The target was Peptidase S24-like, from Halobacteria.

Target sequence: MTRPSPAAALNGVQVGNICDKGNHRIRTGDIAVVYATYYDADGWVVRRVMCDCGSRTIGLPTDGADEVIVEAVWWAGRLVGVKTVDRSRP

Starting nanobody (VHH), numbered sequentially along the chain: QVQLQESGGGLVQPGGSLRLSCAASGFIFHDYNMSWVRQAPGEGREWVSSINSYRGSEYYADSVKGRFTIARDNVKNTLYLLMDSLKSDDTAVYYCARADSAGDEDSWGQGTQVTVSS

The two are predicted to dock like this:
Amino acid sequence: MTRPSPAAALNGVQVGNICDKGNHRIRTGDIAVVYATYYDADGWVVRRVMCDCGSRTIGLPTDGADEVIVEAVWWAGRLVGVKTVDRSRP
Amino acid sequence: QVQLQESGGGLVQPGGSLRLSCAASGFIFHDYNMSWVRQAPGEGREWVSSINSYRGSEYYADSVKGRFTIARDNVKNTLYLLMDSLKSDDTAVYYCARADSAGDEDSWGQGTQVTVSS
């Protein structure tokens, strides 16, 4: 198995500080809810960064992608303490 | 006005345990996510753990997973860090911090020293 887990791949990743759902500022110590996808060509890629208001459930799954929702602590621009809370495939 | 007071640090042997406490006042404690950070001499501050205000979800740095437990008591307005299986790399001043949508970098206590040495 050469694909990293979502938590491993997303830990430490730099993300923006504006919630994609409500345009509120995300600050150090806030919980971030992050939607990410995996494609073989790209690896894990962050698609949305939301504050604690974000849905923890993947809605309609996208064909051809592995999809994940993770919770993390936003810390000085980076995700720390990443844990998977929903995933379209194991 | 916001006050955070850490306590419970000390000198401990490798493999030992400590419980840190952070007494909070001047704000509605149960409304805020809370964090522990640490700083070793000559290094930057390192995030250790956080606990969510609403759901109580707990988050840990990889370096402390399985060894440290964060907890909060919303009746006593107190944040805890239970530290087990301590290693020399855990030596640092530990600070509790309030996560704050308005001003997160100014809500630190004075810290409590944890020293792990044989």

All structures and effects described here were predicted by a structural model and, though plausible, have not been verified by experiment.

## Mutant 1: A99P

The CDR3 edit A99P improved predicted binding. Proline lay against target G29, as alanine had, and binder N33 gained a hydrogen bond to the backbone of that glycine. Because its ring restricts the backbone, proline may have steadied the base of CDR3 in a shape that suited the target. This mutant became the current lead.

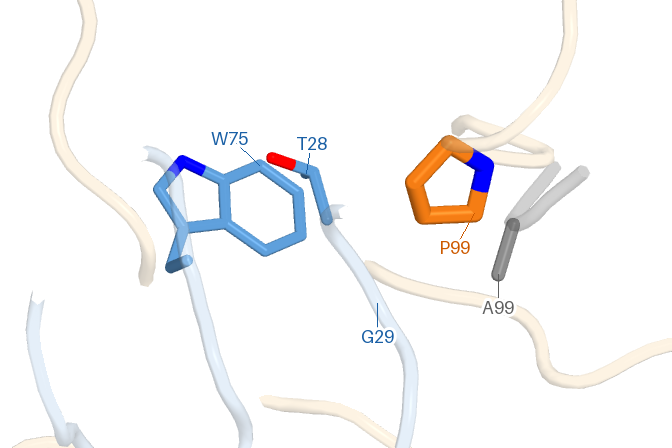
A99P near target T28, G29 and W75, with the old binder laid onto the new pose, the old side chain gray, the new one orange and target residues blue. Here and below, any dashes link polar atoms that lie close in one sampled model; the text counts only contacts that most of the models share.

## Mutant 2: R55Q/Y59E

With R55Q/Y59E in CDR2, predicted binding was much weaker. Binder R55 had formed a salt bridge with target D52, while Y59 had rested on target I31, V73 and K83 and hydrogen-bonded to E71. The mutant could not be placed reliably on the target. Losing the positive charge, losing the ring and bringing a carboxylate near target E71 could each have contributed. Neither edit was kept.

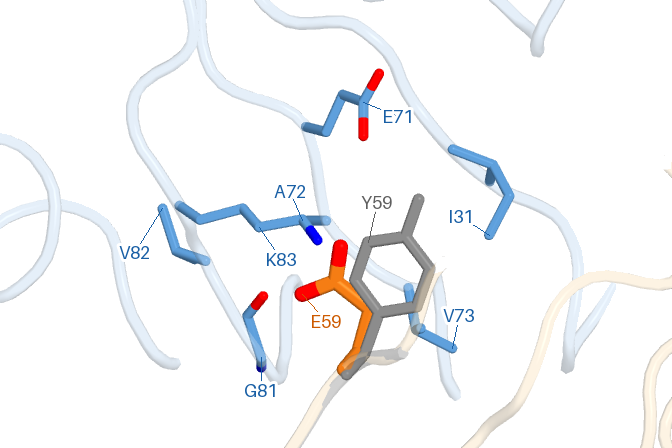
Y59E laid onto the earlier pose, near target I31, E71, V73 and K83.

## Mutant 3: Y59V

Y59V alone greatly reduced predicted binding and was discarded. No dependable binding geometry emerged. Valine is hydrophobic, but it is short and has no hydroxyl, so it probably could neither cover target I31, V73 and K83 nor replace the hydrogen bond to E71.

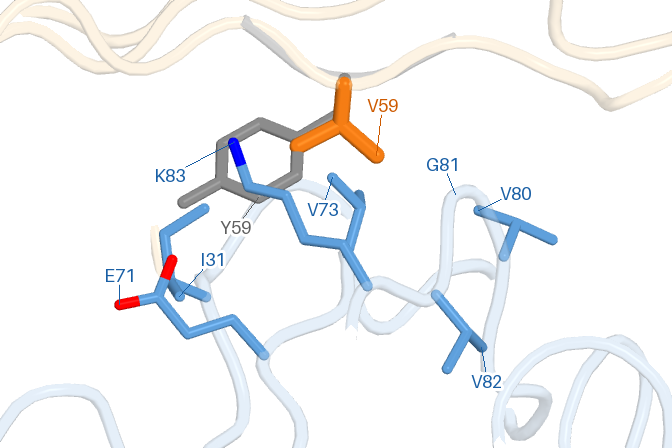
Y59V laid onto the earlier pose, near target I31, E71, V73 and K83.

## Mutant 4: N52S/D100Y

The N52S/D100Y mutant was predicted to bind better. In CDR2, serine preserved the contact that asparagine had made with target I31. In CDR3, D100 had only grazed target T28, whereas Y100 lay against target R27 and hydrogen-bonded to it, although binder P99 lost its contact with target G29. Aromatic rings pair well with the flat guanidinium group of arginine, but the gain could not be assigned to either edit alone. Both entered the current lead.

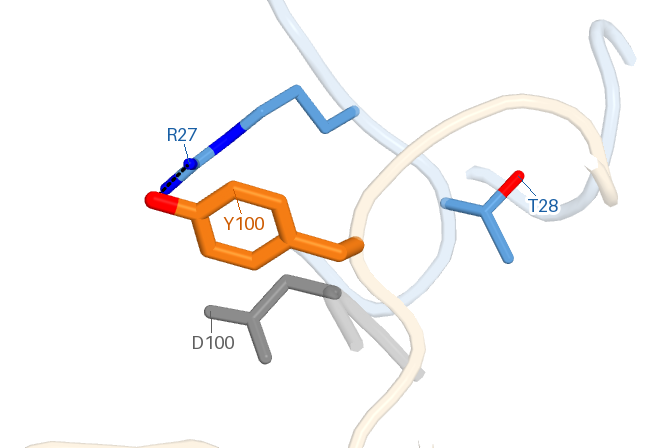
D100Y beside target R27 and T28.

## Mutant 5: N33Y/S35L

Predicted binding fell sharply with the CDR1 pair N33Y/S35L, which was dropped. Binder N33 had hydrogen-bonded to the backbone of target G29, and S35 had sat against target W75. The mutant gave no trustworthy complex. Both replacements were larger, suggesting too little room at one or both sites.

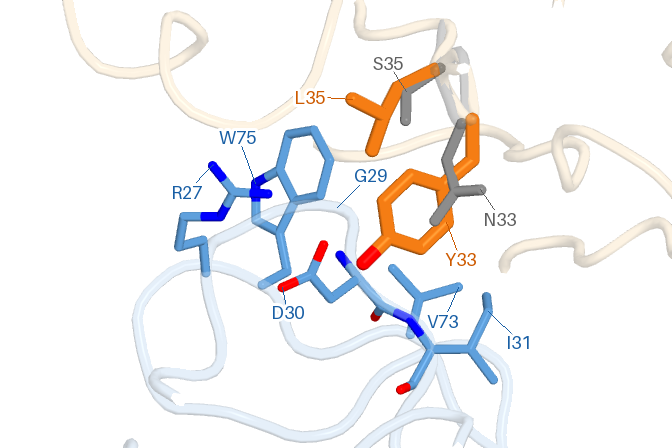
N33Y/S35L laid onto the earlier pose, near target G29, D30, I31 and W75.

## Mutant 6: S50R

S50R, in CDR2, made predicted binding far weaker and was rejected. Serine had made only glancing contact with target V73 and W75, and with arginine the model found no convincing placement. A long, charged side chain probably could not fit beside these hydrophobic residues. Light contact does not necessarily mean spare room.

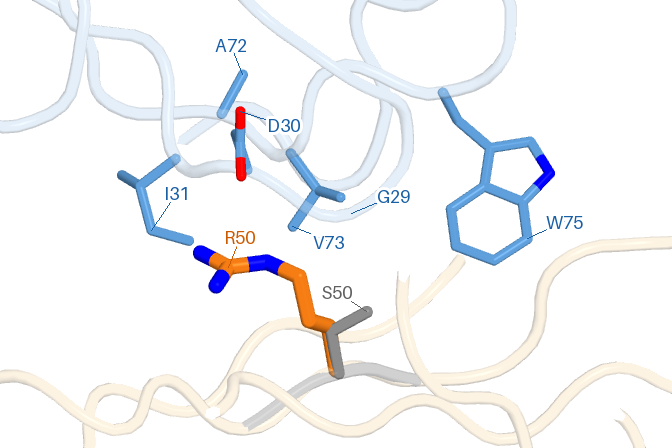
S50R laid onto the earlier pose, near target I31, V73 and W75.

## Mutant 7: S52T/Y100K

The S52T/Y100K mutant was predicted to bind worse. Threonine still touched target I31, and binder P99 regained contact with target G29. Lysine exchanged the tyrosine's packing and hydrogen bond with target R27 for a salt bridge with target D30. The new ion pair may have been worth less than the ring, or the branched threonine may have fitted less well. The current lead stood.

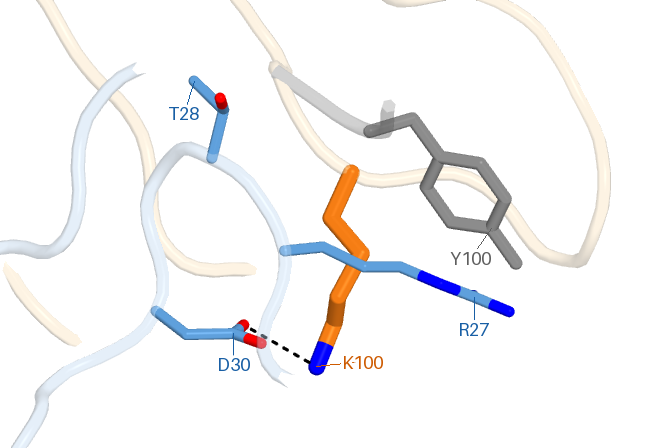
Y100K beside target R27, T28 and D30.

## Mutant 8: S52W

S52W strongly reduced predicted binding and was not kept. Tryptophan retained the contact with target I31 and also reached target D52, while binder P99 again met target G29. These contacts did not explain the loss, although accommodating so large a ring may have strained the fit.

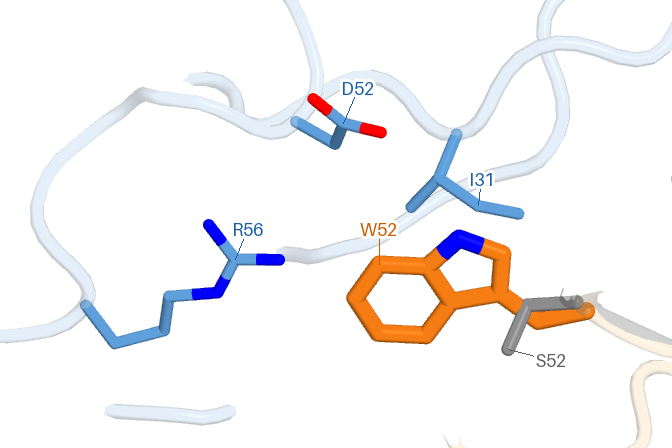
S52W beside target I31, D52 and R56.

## Mutant 9: Y54K/S101D

With Y54K/S101D, predicted binding was stronger. Neither original residue had made a lasting contact with the target. In CDR2, K54 only brushed target D52, while in CDR3, D101 settled against target R25 and R27 and formed a salt bridge with R25. An acid suits this basic loop, although its effect was not separated from that of the lysine.

Neighboring contacts also shifted. Binder N33 moved its hydrogen bond from target G29 to D30, binder S50 closed against target V73, and binder P99 left target T28 and W75 for G29. Both edits joined the current lead.

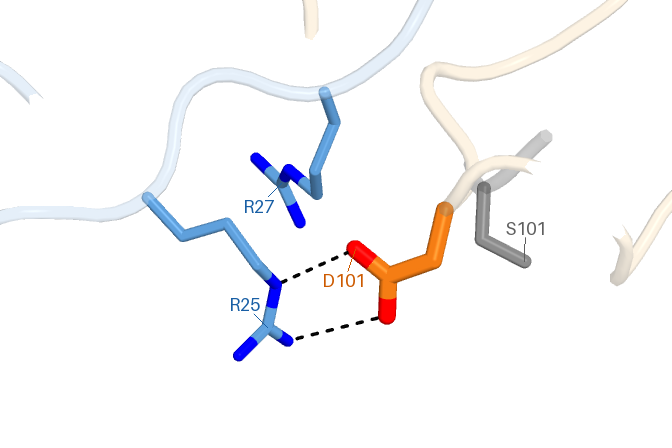
S101D beside target R25 and R27.

## Mutant 10: K54R/Y59K

The K54R/Y59K mutant was predicted to bind far worse and was set aside. Its position on the target was uncertain. Lysine at binder position 59 might in principle have paired with target E71, but it lacked the ring that had covered I31, V73 and K83. The result was consistent with Y59V, though an effect of K54R could not be excluded.

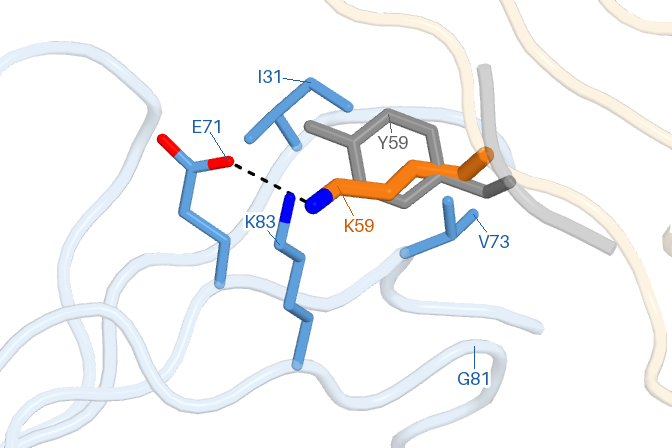
Y59K near target I31, E71, V73 and K83.

## Mutant 11: N33F

Predicted binding was greatly reduced by N33F, so asparagine was retained. Phenylalanine's side chain could not supply the hydrogen bond to target D30, and no reliable complex was obtained. Together with N33Y/S35L, this suggested that the site suited a compact polar residue better than an aromatic one.

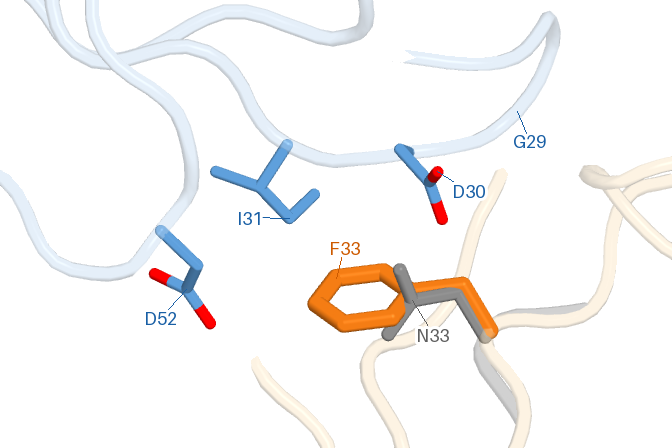
N33F laid onto the earlier pose, near target G29, D30, I31 and D52.

## Mutant 12: E58T

The CDR2 edit E58T left predicted binding essentially unchanged. Both residues hydrogen-bonded to target K83 through the binder's backbone, which probably explained why the side chain mattered little. The current lead kept E58.

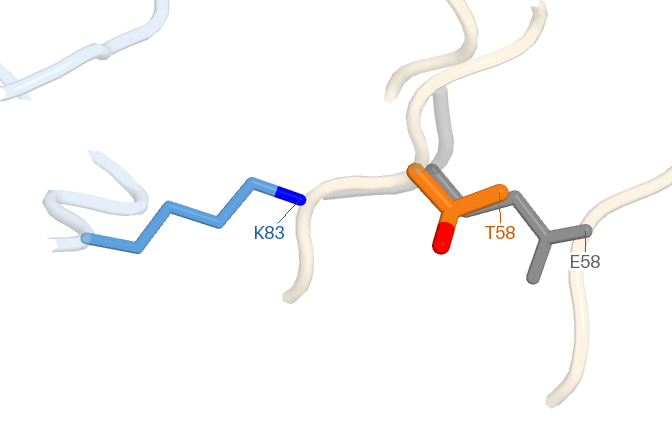
E58T beside target K83.

## Mutant 13: A102V/G103T

With A102V/G103T in CDR3, predicted binding was about the same, and the pair was not adopted. Neither position engaged the target consistently, before or after. Binder N33 switched from target D30 back to the G29 backbone, and binder P99 shifted from target G29 and D30 to T28 and W75. The two arrangements appeared to be of similar value.

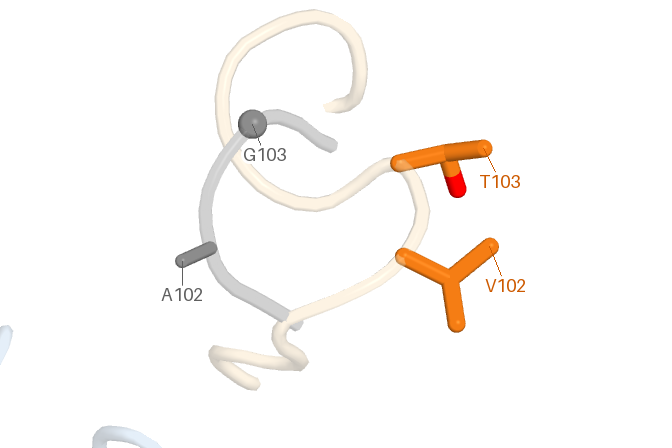
A102V/G103T with the old binder laid onto the new pose and no target residue close enough to draw.

## Mutant 14: R55K/Y100I

R55K/Y100I weakened predicted binding. Despite its positive charge, K55 did not maintain the salt bridge with target D52. In the current lead, Y100 now lay against target T28, with a hydrogen bond between their backbones; isoleucine kept that bond but lost the packing. Either loss could have mattered, and neither edit was carried forward.

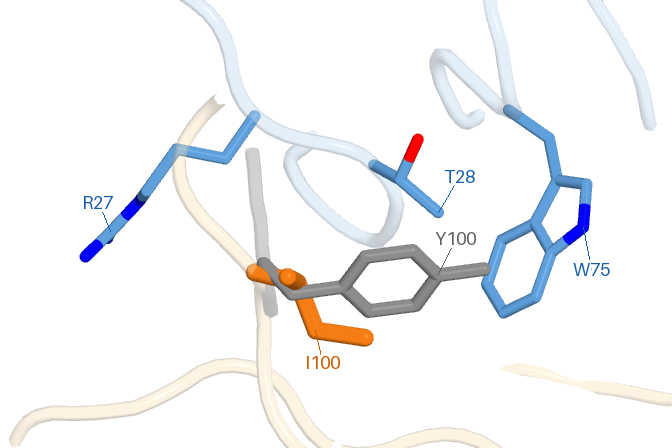
Y100I near target R27, T28 and W75.

## Mutant 15: I28T

Predicted binding was effectively unaltered by I28T in the binder's CDR1. Neither isoleucine nor threonine made a persistent contact with the target, so the change in polarity presumably had little to act on. The current lead kept isoleucine.

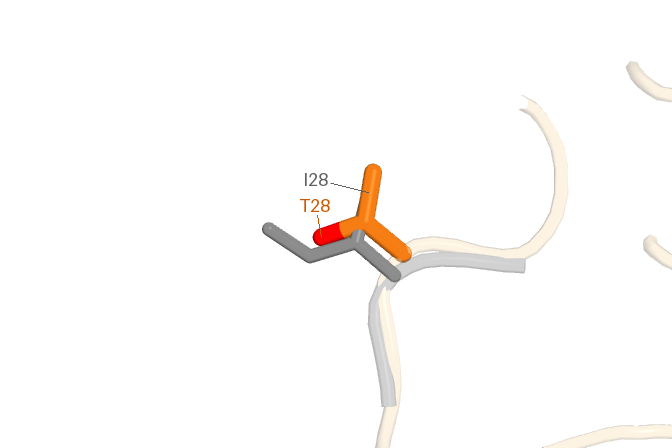
Binder edit I28T, with no target residue close enough to draw.

## Mutant 16: R55W/P99S

The R55W/P99S mutant was predicted to bind much worse and was discarded. W55 lost the salt bridge with target D52 and found no stable contact in its place. Where P99 had touched target R27, G29 and D30, serine touched only G29. Binder D101 also lost its salt bridge with target R25, and binder N33, Y100 and A102 rearranged their contacts. The loss of ion pairs and a more flexible CDR3 were both plausible causes.

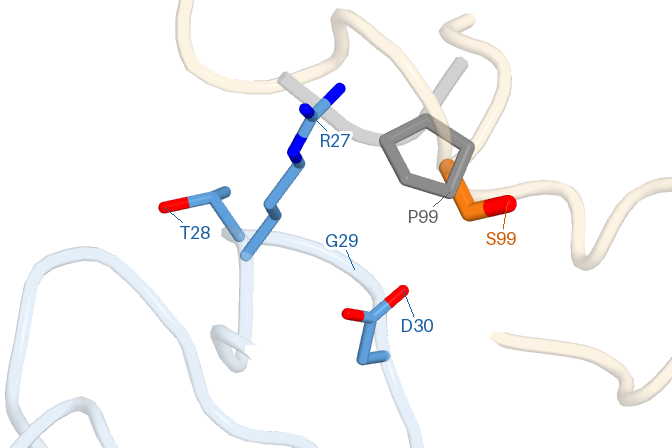
P99S beside target R27, T28, G29 and D30.

## Mutant 17: S57D/Y59H

With S57D/Y59H in CDR2, predicted binding was far weaker. S57 had only skimmed target K83, whereas D57 brought a negative charge close to target E71. H59 lay against target E71, A72, V73 and K83 and hydrogen-bonded to the G81 backbone, but lost tyrosine's contact with I31 and hydrogen bond to E71. Binder N33 and P99 shifted, and Y100 lost its backbone bond to target T28. Charge repulsion, the smaller ring or both may have been responsible, and the edits were rejected.

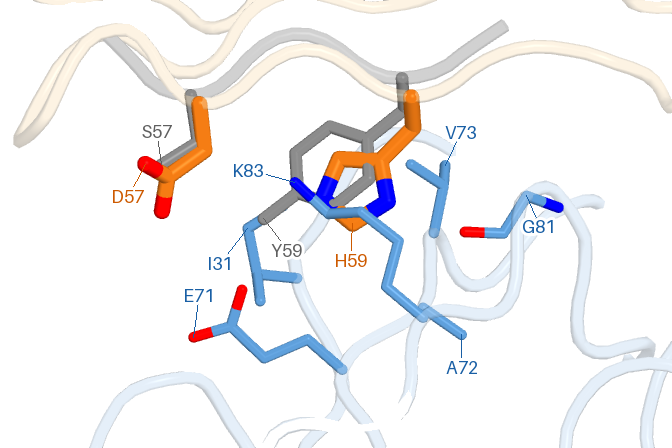
S57D/Y59H near target I31, E71, V73, G81 and K83.

## The final design

The best design was mutant 9, which carried N52S/Y54K/A99P/D100Y/S101D relative to the start. It was predicted to bind far better than the starting nanobody, and its interface was modelled with moderate confidence.

Final sequence: QVQLQESGGGLVQPGGSLRLSCAASGFIFHDYNMSWVRQAPGEGREWVSSISSKRGSEYYADSVKGRFTIARDNVKNTLYLLMDSLKSDDTAVYYCARPYDAGDEDSWGQGTQVTVSS

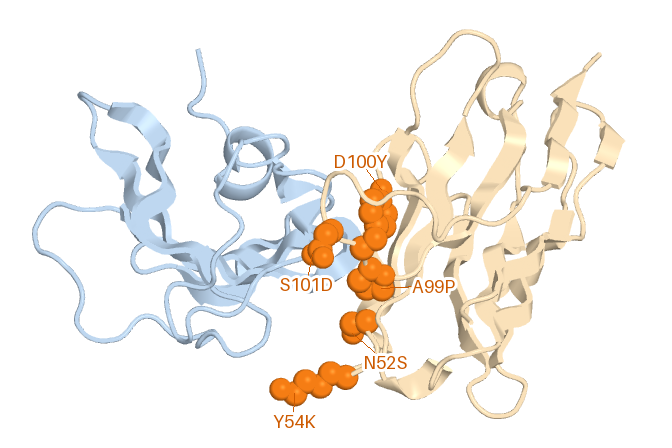
The whole final complex, with the target pale blue, the binder pale orange and side chains that differ from the start as orange spheres.

The predictions favored a binder that covered the target's hydrophobic strand surface and met the charges around it. Framework V37 and W47, never varied, joined S35 against target W75, with W47 also covering target V73, V80 and G81. Tyrosine was preferred at binder position 59, offering a ring to target I31, V73 and K83 and a hydrogen bond to E71. Every mutant that replaced it was predicted to bind far worse.

Along target R25 to D30, the model favored a compact polar N33, a rigid P99, an aromatic Y100 and an acidic D101 in the binder, while binder R55 paired with target D52. The evidence for positions 55, 100 and 101 came only from paired edits. Small side chains suited binder positions 50 and 52, and the edits tried at 28, 58, 102 and 103 made little difference. The predictions argued against bulk at binder positions 33, 50 and 52 and, less directly, against enlarging S35, giving up the salt bridges or placing an acid near target E71.